# Stepwise edits to a nanobody modelled against toxin ParE1/3/4

The target is toxin ParE1/3/4, with the sequence: MVQIKWAKRALHDLHEIYEFIATDSPRYAQIQVERIQESVLNLAKFPSLGRQVPEFPHLPYREVLVGNYRVLYRVEEKAGRILVMSVVHGRRLLKEPPNYG

The starting binder is a nanobody, numbered sequentially along its chain: EVQLVESGGGLVQAGGFLRLSCELRGSTLDGVPVAWFRQAPGKEREFVAGMIFYTTYGEFVKGRFTISRDNAKSTVYLQMSSLKPEDTAIYFCARSSEFVPFRYLELYEYWGRGTQVTVSS

The two are predicted to dock like this:
Amino acid sequence: MVQIKWAKRALHDLHEIYEFIATDSPRYAQIQVERIQESVLNLAKFPSLGRQVPEFPHLPYREVLVGNYRVLYRVEEKAGRILVMSVVHGRRLLKEPPNYG
Amino acid sequence: EVQLVESGGGLVQAGGFLRLSCELRGSTLDGVPVAWFRQAPGKEREFVAGMIFYTTYGEFVKGRFTISRDNAKSTVYLQMSSLKPEDTAIYFCARSSEFVPFRYLELYEYWGRGTQVTVSS
């Protein structure tokens, strides 16, 4: 079972998603965050479940779709873990990769 | 090294209240979950309440408990009211170094020693 690490950016994205939804419904906001968390937890069993990120097919980034959100991650094989890099709304096109250094 | 120190347990009559404290040493409260679990004799450890940027509670709580925190003191609190004999248990606070769903106790890396709460009828 691989470890799951959330980058600070991904946690910040989740917090912003929660606050945006919670303006109307804190309960629905909690449900959406928990759905994203559980989808990511399943990646511990199936790290390659996600598809390539369409904007950057040549990079080792994958994504899973959870409702209206894209969860961007990479598999770090040497570390035995998955790094969740960001969570974005599904209509957002990424102009730059999360890590291009 | 991360350490969690619970306090505030004790003996109380049914209908009473207690405030449990969990001091986190060697870590901050920044963006990872802190949760309270409890374990009654002969039963499995069960989720009570959790906190990160939002709070959630086990179904048995039904509005009787409130989780809160003081970031300046690196302390998480569990305010317990309308206590019942079935709330008798050892109460543990727990922390993960990663963002994990609250009720998945096997994903928490750091645990306090627990504080006993006894509710007499």

All structures and binding effects here are computed, and experiments might show something different.

Step 1. The edit Y54F, in the binder's CDR2 loop, leaves predicted binding essentially unchanged. It removes the tyrosine hydroxyl and keeps the aromatic ring. Neither version has a reliable modelled position on the target, so no contacts can be compared, and the starting design remains the parent sequence.

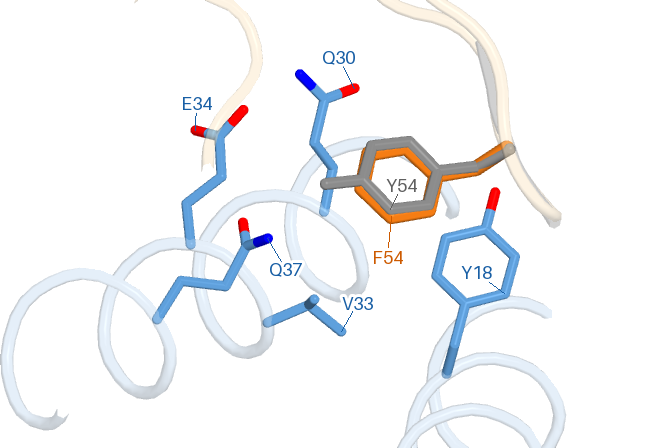
Binder edit Y54F near target Y18, Q30, V33, E34 and Q37, with the old side chain in gray, the new one in orange and target residues in blue. Throughout, dashed lines are the polar contacts of just the one model drawn; the text follows the consensus of the predictions, so the two can differ.

Step 2. F53N, also in CDR2, is predicted to diminish binding and is not kept. A large hydrophobic ring gives way to a small polar amide. The loss of nonpolar surface may matter, but the binder's placement is uncertain both before and after, so contacts offer no explanation.

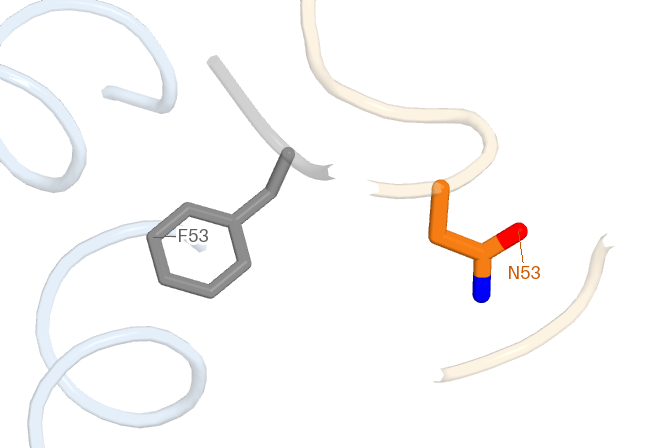
Binder edit F53N, with the old binder laid onto the new pose and no target residue close enough to draw.

Step 3. With G31F in CDR1, predicted binding stays about the same. The edit adds an aromatic ring where there was no side chain, yet the binder still lacks a well-defined pose. The parent sequence stands.

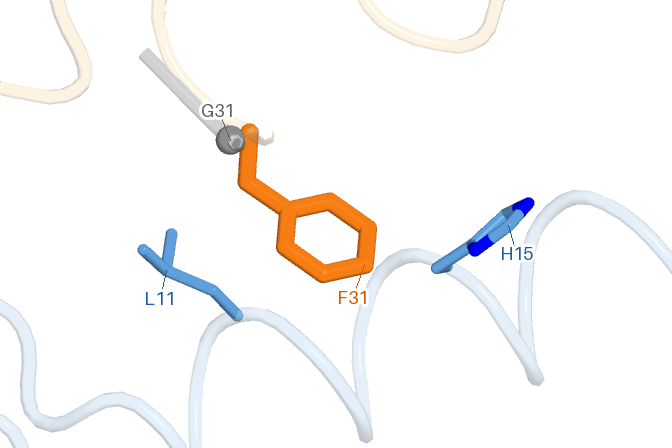
Binder edit G31F beside target L11 and H15.

Step 4. F99S in CDR3 improves predicted binding and is carried forward. The binder now adopts a credible pose, in which S99 lies against target W6, hydrogen-bonds to it through the backbone, and also hydrogen-bonds to target Q37. A small polar residue plausibly suits this spot between the target's strand and a helix, where phenylalanine may be too bulky.

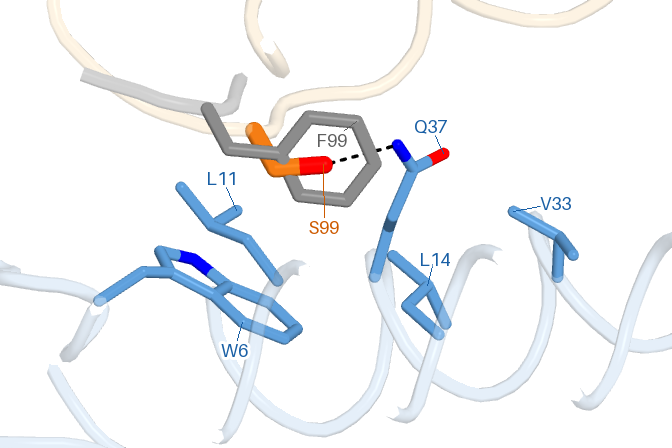
Binder edit F99S among target W6, L11, L14, V33 and Q37.

Step 5. T56K in CDR2 is predicted to boost binding, and it joins the parent sequence. The threonine forms a hydrogen bond with target Q30, whereas the lysine makes a salt bridge with target E34, one helical turn further along. Its length and positive charge appear well matched to this acidic site.

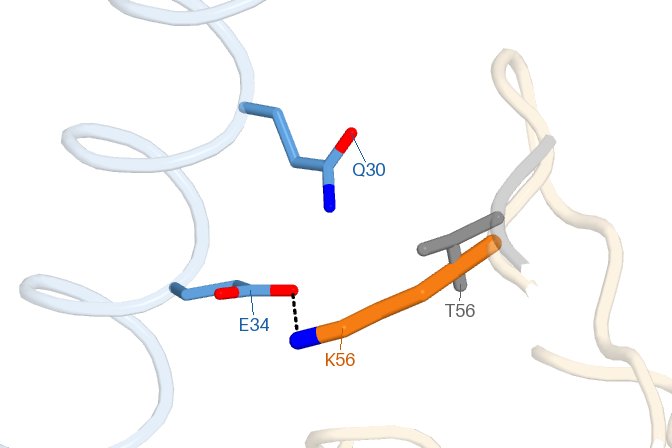
Binder edit T56K with target Q30 and E34.

Step 6. Predicted binding falls sharply with K56L, so the lysine stays. The salt bridge with target E34 disappears, and the leucine only grazes target Q30 and E34. Leucine can offer neither the threonine's hydrogen bond nor the lysine's charge, which suggests that this position needs a polar partner for the target.

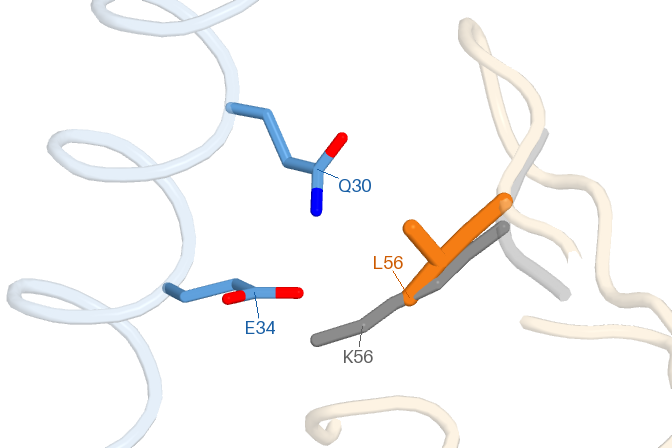
Binder edit K56L with target Q30 and E34.

Step 7. T55N in CDR2 makes no appreciable difference to predicted binding and is not adopted. Threonine and asparagine both have only marginal contact with target Q30. Exchanging small polar residues at the fringe of the interface seems to matter little.

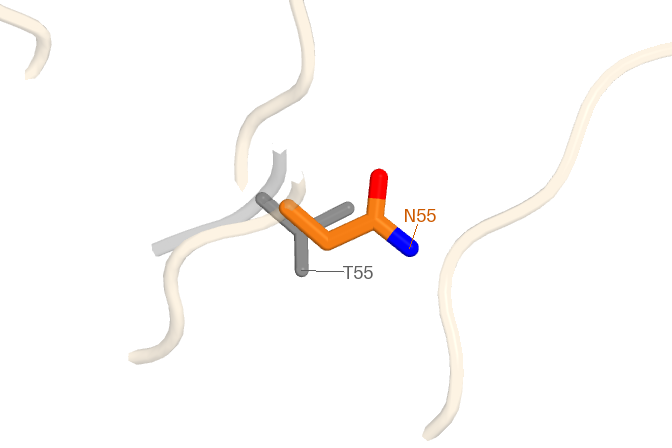
Binder edit T55N, with no target residue close enough to draw.

Step 8. Predicted binding is about level after E98Q in CDR3, and the parent sequence keeps its glutamate. E98 rests along target I4, K5 and W6, with a salt bridge to K5 and a hydrogen bond to the W6 backbone. The neutral glutamine merely brushes I4 and W6, and binder S99 loses its backbone hydrogen bond to W6. These losses would suggest a penalty, so the contacts do not explain the outcome.

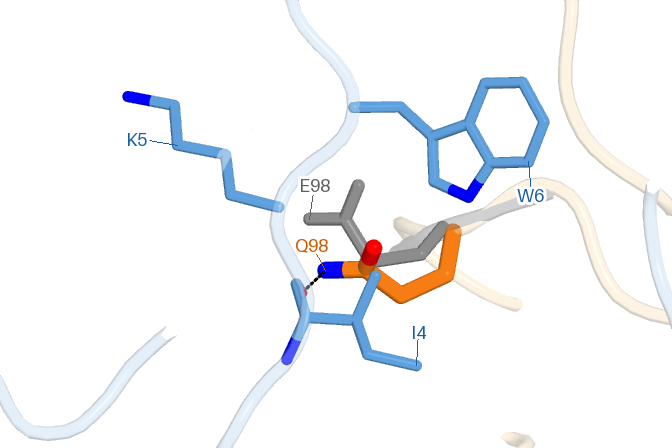
Binder edit E98Q along target I4, K5 and W6.

Step 9. Y54L greatly reduces predicted binding and is discarded. In the parent sequence, binder Y54 lies against target Y18 and Q30, while with leucine the binder has no dependable pose. A shorter, branched side chain probably cannot reproduce the tyrosine's fit between these helical residues.

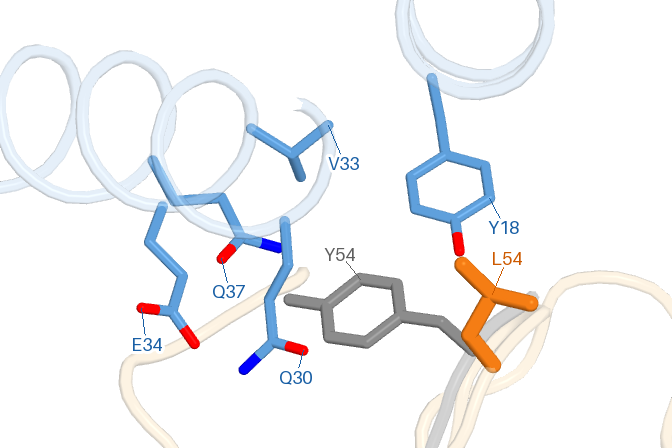
Binder edit Y54L, with the variant laid onto the earlier design's pose, near target Y18, Q30, V33, E34 and Q37.

Step 10. F53A brings a large drop in predicted binding and is also set aside. Binder F53 nestles among target L14, H15, Y18 and V33, a largely hydrophobic patch on the helices. With alanine, the modelled placement becomes uncertain. A methyl group would leave most of this patch uncovered, which points to the ring as an anchor.

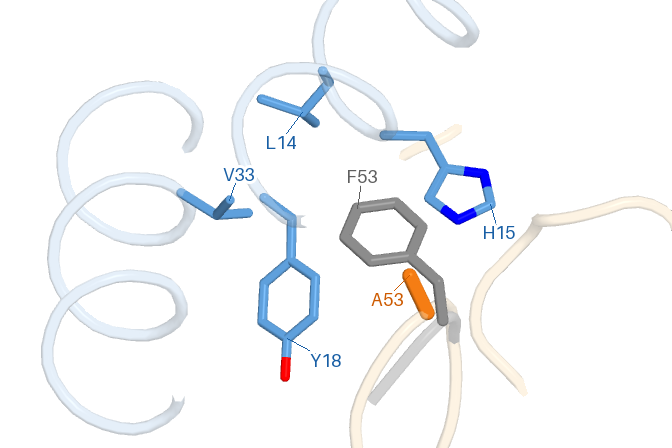
Binder edit F53A, with the variant laid onto the earlier design's pose, near target L14, H15, Y18 and V33.

Step 11. The CDR3 edit P101L is predicted to diminish binding severely, and proline is retained. P101 sits against target Q37, E38 and L41, but the leucine variant has no trustworthy pose. Leucine is also nonpolar, so the likelier loss is proline's compact shape or the restraint its ring places on the loop backbone.

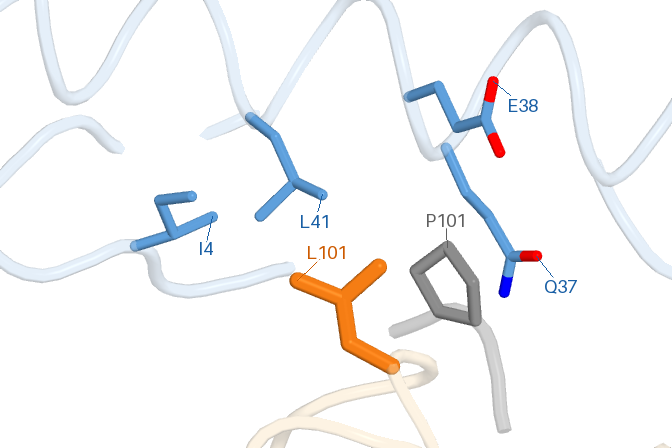
Binder edit P101L with target I4, Q37, E38 and L41.

Step 12. P101H also reduces predicted binding, though less severely, and is not kept. The histidine still meets target Q37 and L41 but no longer E38. Binder E98 loses contact with target I4, and E98 and S99 lose their earlier hydrogen bonds to target W6. In exchange, E98 pairs backbone to backbone with W6, binder V100 reaches W6, and binder Y54 hydrogen-bonds to target Q37. This rearrangement is consistent with proline holding CDR3 in a more favorable shape.

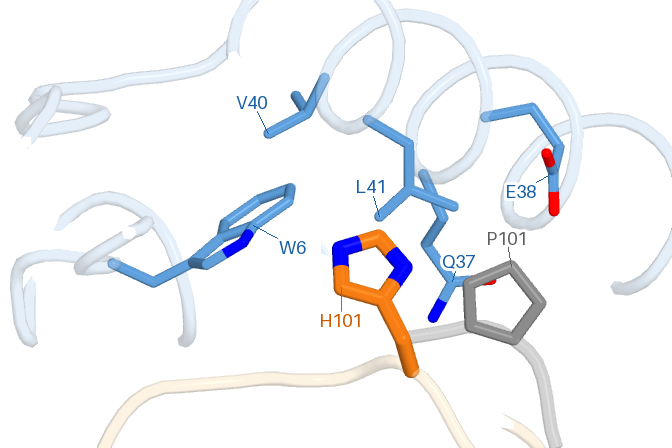
Binder edit P101H with target W6, Q37, E38, V40 and L41.

Step 13. With S99G, predicted binding is reduced, so serine stays. Glycine comes only into faint contact with target W6, L11 and Q37, without the serine's hydrogen bonds to W6 and Q37. Small size alone is apparently not enough: the hydroxyl probably contributes, and glycine may also loosen the loop.

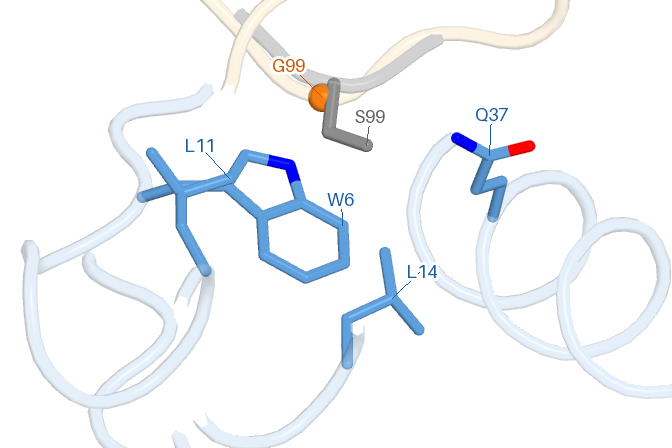
Binder edit S99G among target W6, L11, L14 and Q37.

Step 14. G31L in CDR1 improves predicted binding and enters the parent sequence. Where glycine scarcely reaches target L11, leucine presses against both L11 and H15, and neighboring binder V32 gains contact with L11. The benefit likely comes from covering nonpolar surface on this helix. Phenylalanine made no difference in step 3, but that design lacked a defined pose, so the side chains cannot be compared directly.

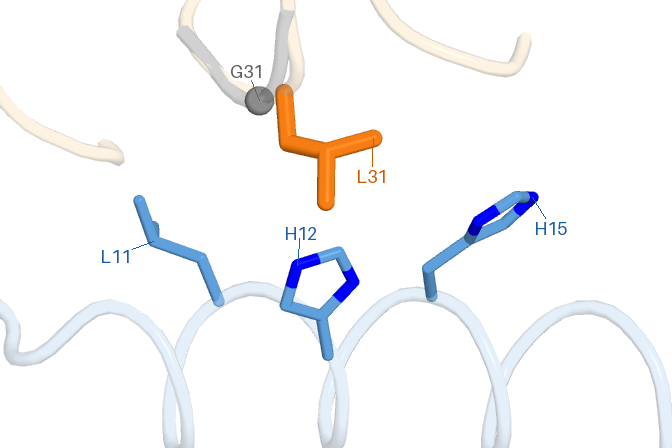
Binder edit G31L beside target L11, H12 and H15.

Step 15. The CDR3 edit V100I is predicted to boost binding and is carried forward. Valine makes only glancing contact with target Q37 and L41. Isoleucine forms a backbone hydrogen bond to Q37, and binder E98 gains packing against target W6. An extra carbon cannot supply a hydrogen bond itself, so the larger side chain may act indirectly, by adjusting how the loop sits.

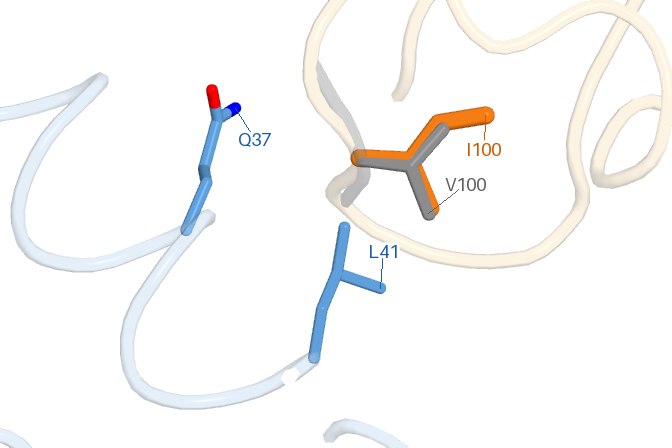
Binder edit V100I with target Q37 and L41.

Step 16. S99F, which restores the starting residue, strongly reduces predicted binding and is not retained. The ring contacts target W6, L11, L14, V33 and Q37, but the serine's hydrogen bonds are gone. Binder V32, Y54 and E98 lose their packing against target L11, V33 and I4, respectively, while Y54 gains packing and a hydrogen bond with target E34. As step 4 suggested, bulk here seems to disturb the fit, despite the ring's broader contact.

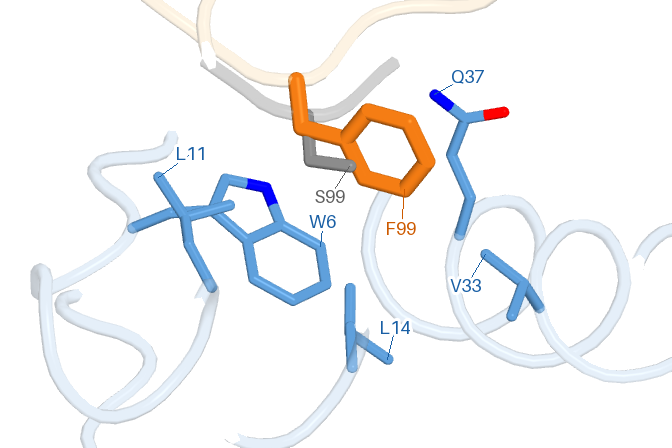
Binder edit S99F among target W6, L11, L14, V33 and Q37.

Step 17. Predicted binding is reduced by E98L, leaving the parent sequence as it is. Leucine lies against target I4 and W6 but forms neither the salt bridge to K5 nor the hydrogen bond to the W6 backbone. Binder I100 also loses its hydrogen bond to target Q37, and P101 its contact with target L41. Since glutamine was tolerated in an earlier parent sequence, polarity may matter more here than charge.

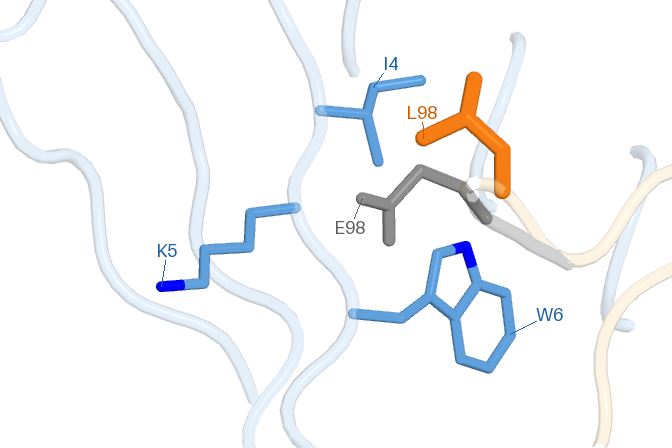
Binder edit E98L along target I4, K5 and W6.

Step 18. F53I lowers predicted binding by a wide margin and is dropped. Isoleucine keeps contact with target H15 and Y18 but loses L14 and V33. Together with the asparagine and alanine variants, this suggests that the site needs the reach and flat face of an aromatic ring as well as hydrophobicity.

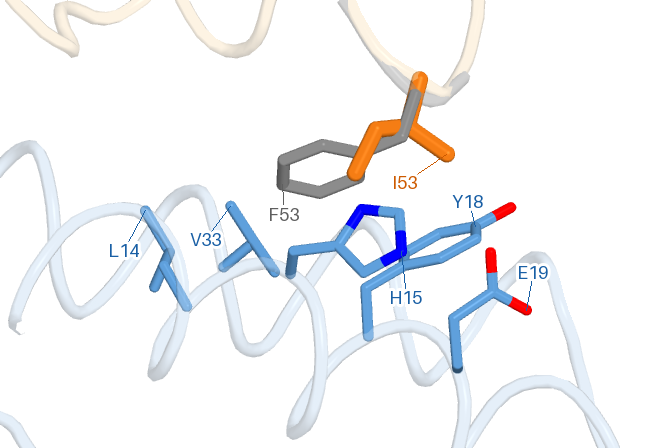
Binder edit F53I with target L14, H15, Y18, E19 and V33.

Step 19. Y54F, repeated on the current parent sequence, greatly diminishes predicted binding, so tyrosine stays. The ring still meets target Y18, Q30 and V33, and adds E34. Elsewhere, binder L31 and V32 lose contact with target L11, and F53 with target V33. Binder I100 gains contact with target W6 and L11, and E98 gains a backbone-to-backbone hydrogen bond with W6. The parent's tyrosine shows no hydrogen bond to the target, so local contacts do not explain the penalty, which may reflect this wider shift. In step 1, there was probably no settled interface for the edit to disturb.

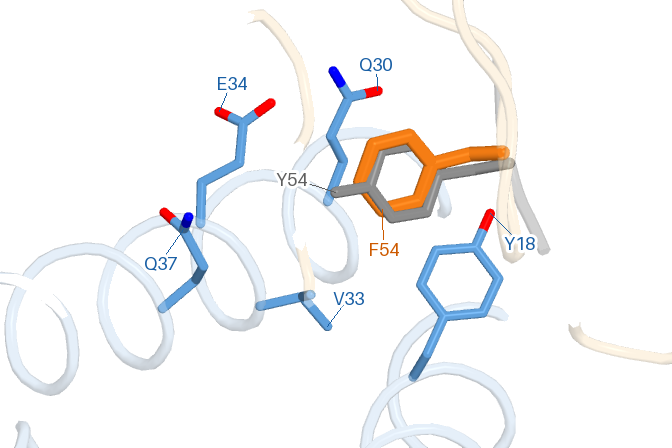
Binder edit Y54F near target Y18, Q30, V33, E34 and Q37.

The best design is the one from step 15, carrying G31L, T56K, F99S and V100I. It has a confidently modelled interface and far better predicted binding than the starting design.

Its sequence is: EVQLVESGGGLVQAGGFLRLSCELRGSTLDLVPVAWFRQAPGKEREFVAGMIFYTKYGEFVKGRFTISRDNAKSTVYLQMSSLKPEDTAIYFCARSSESIPFRYLELYEYWGRGTQVTVSS

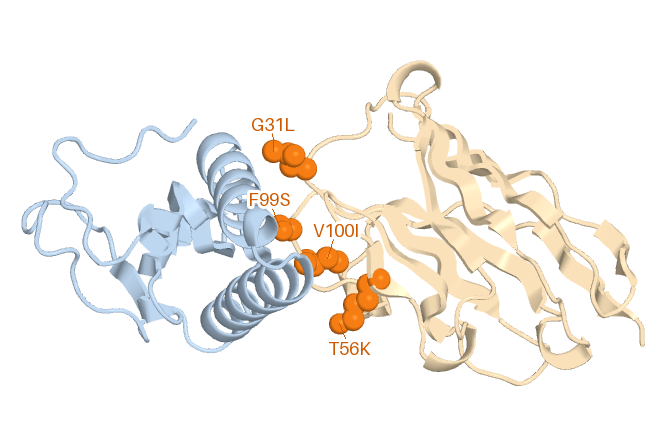
The whole final complex, with the target in pale blue, the binder in pale orange and the side chains that differ from the start as orange spheres.

On the target's helices, the predictions favor close-fitting nonpolar and aromatic side chains. Binder F53 covers target L14, H15, Y18 and V33, and binder Y54 lies against target Y18, Q30 and V33. Binder L31 extends this surface over target L11, H12 and H15, with binder V32 also meeting L11. Beside these contacts, a positive charge at binder position 56 suits target E34.

In CDR3, the predictions favor a polar residue at 98 along the target's I4, K5 and W6 strand, a small hydrogen-bonding serine at 99 between target W6 and Q37, isoleucine over valine at 100, and proline at 101 against target Q37, E38 and L41. Binder Y104 hydrogen-bonds to target E38, and both Y104 and L107 contact target L41, although neither position is tested.

The changes to avoid, according to the predictions, are losing the aromatic ring at 53, replacing the tyrosine at 54 or the proline at 101, placing leucine at the polar positions 56 and 98, and using either glycine or a bulky ring at 99.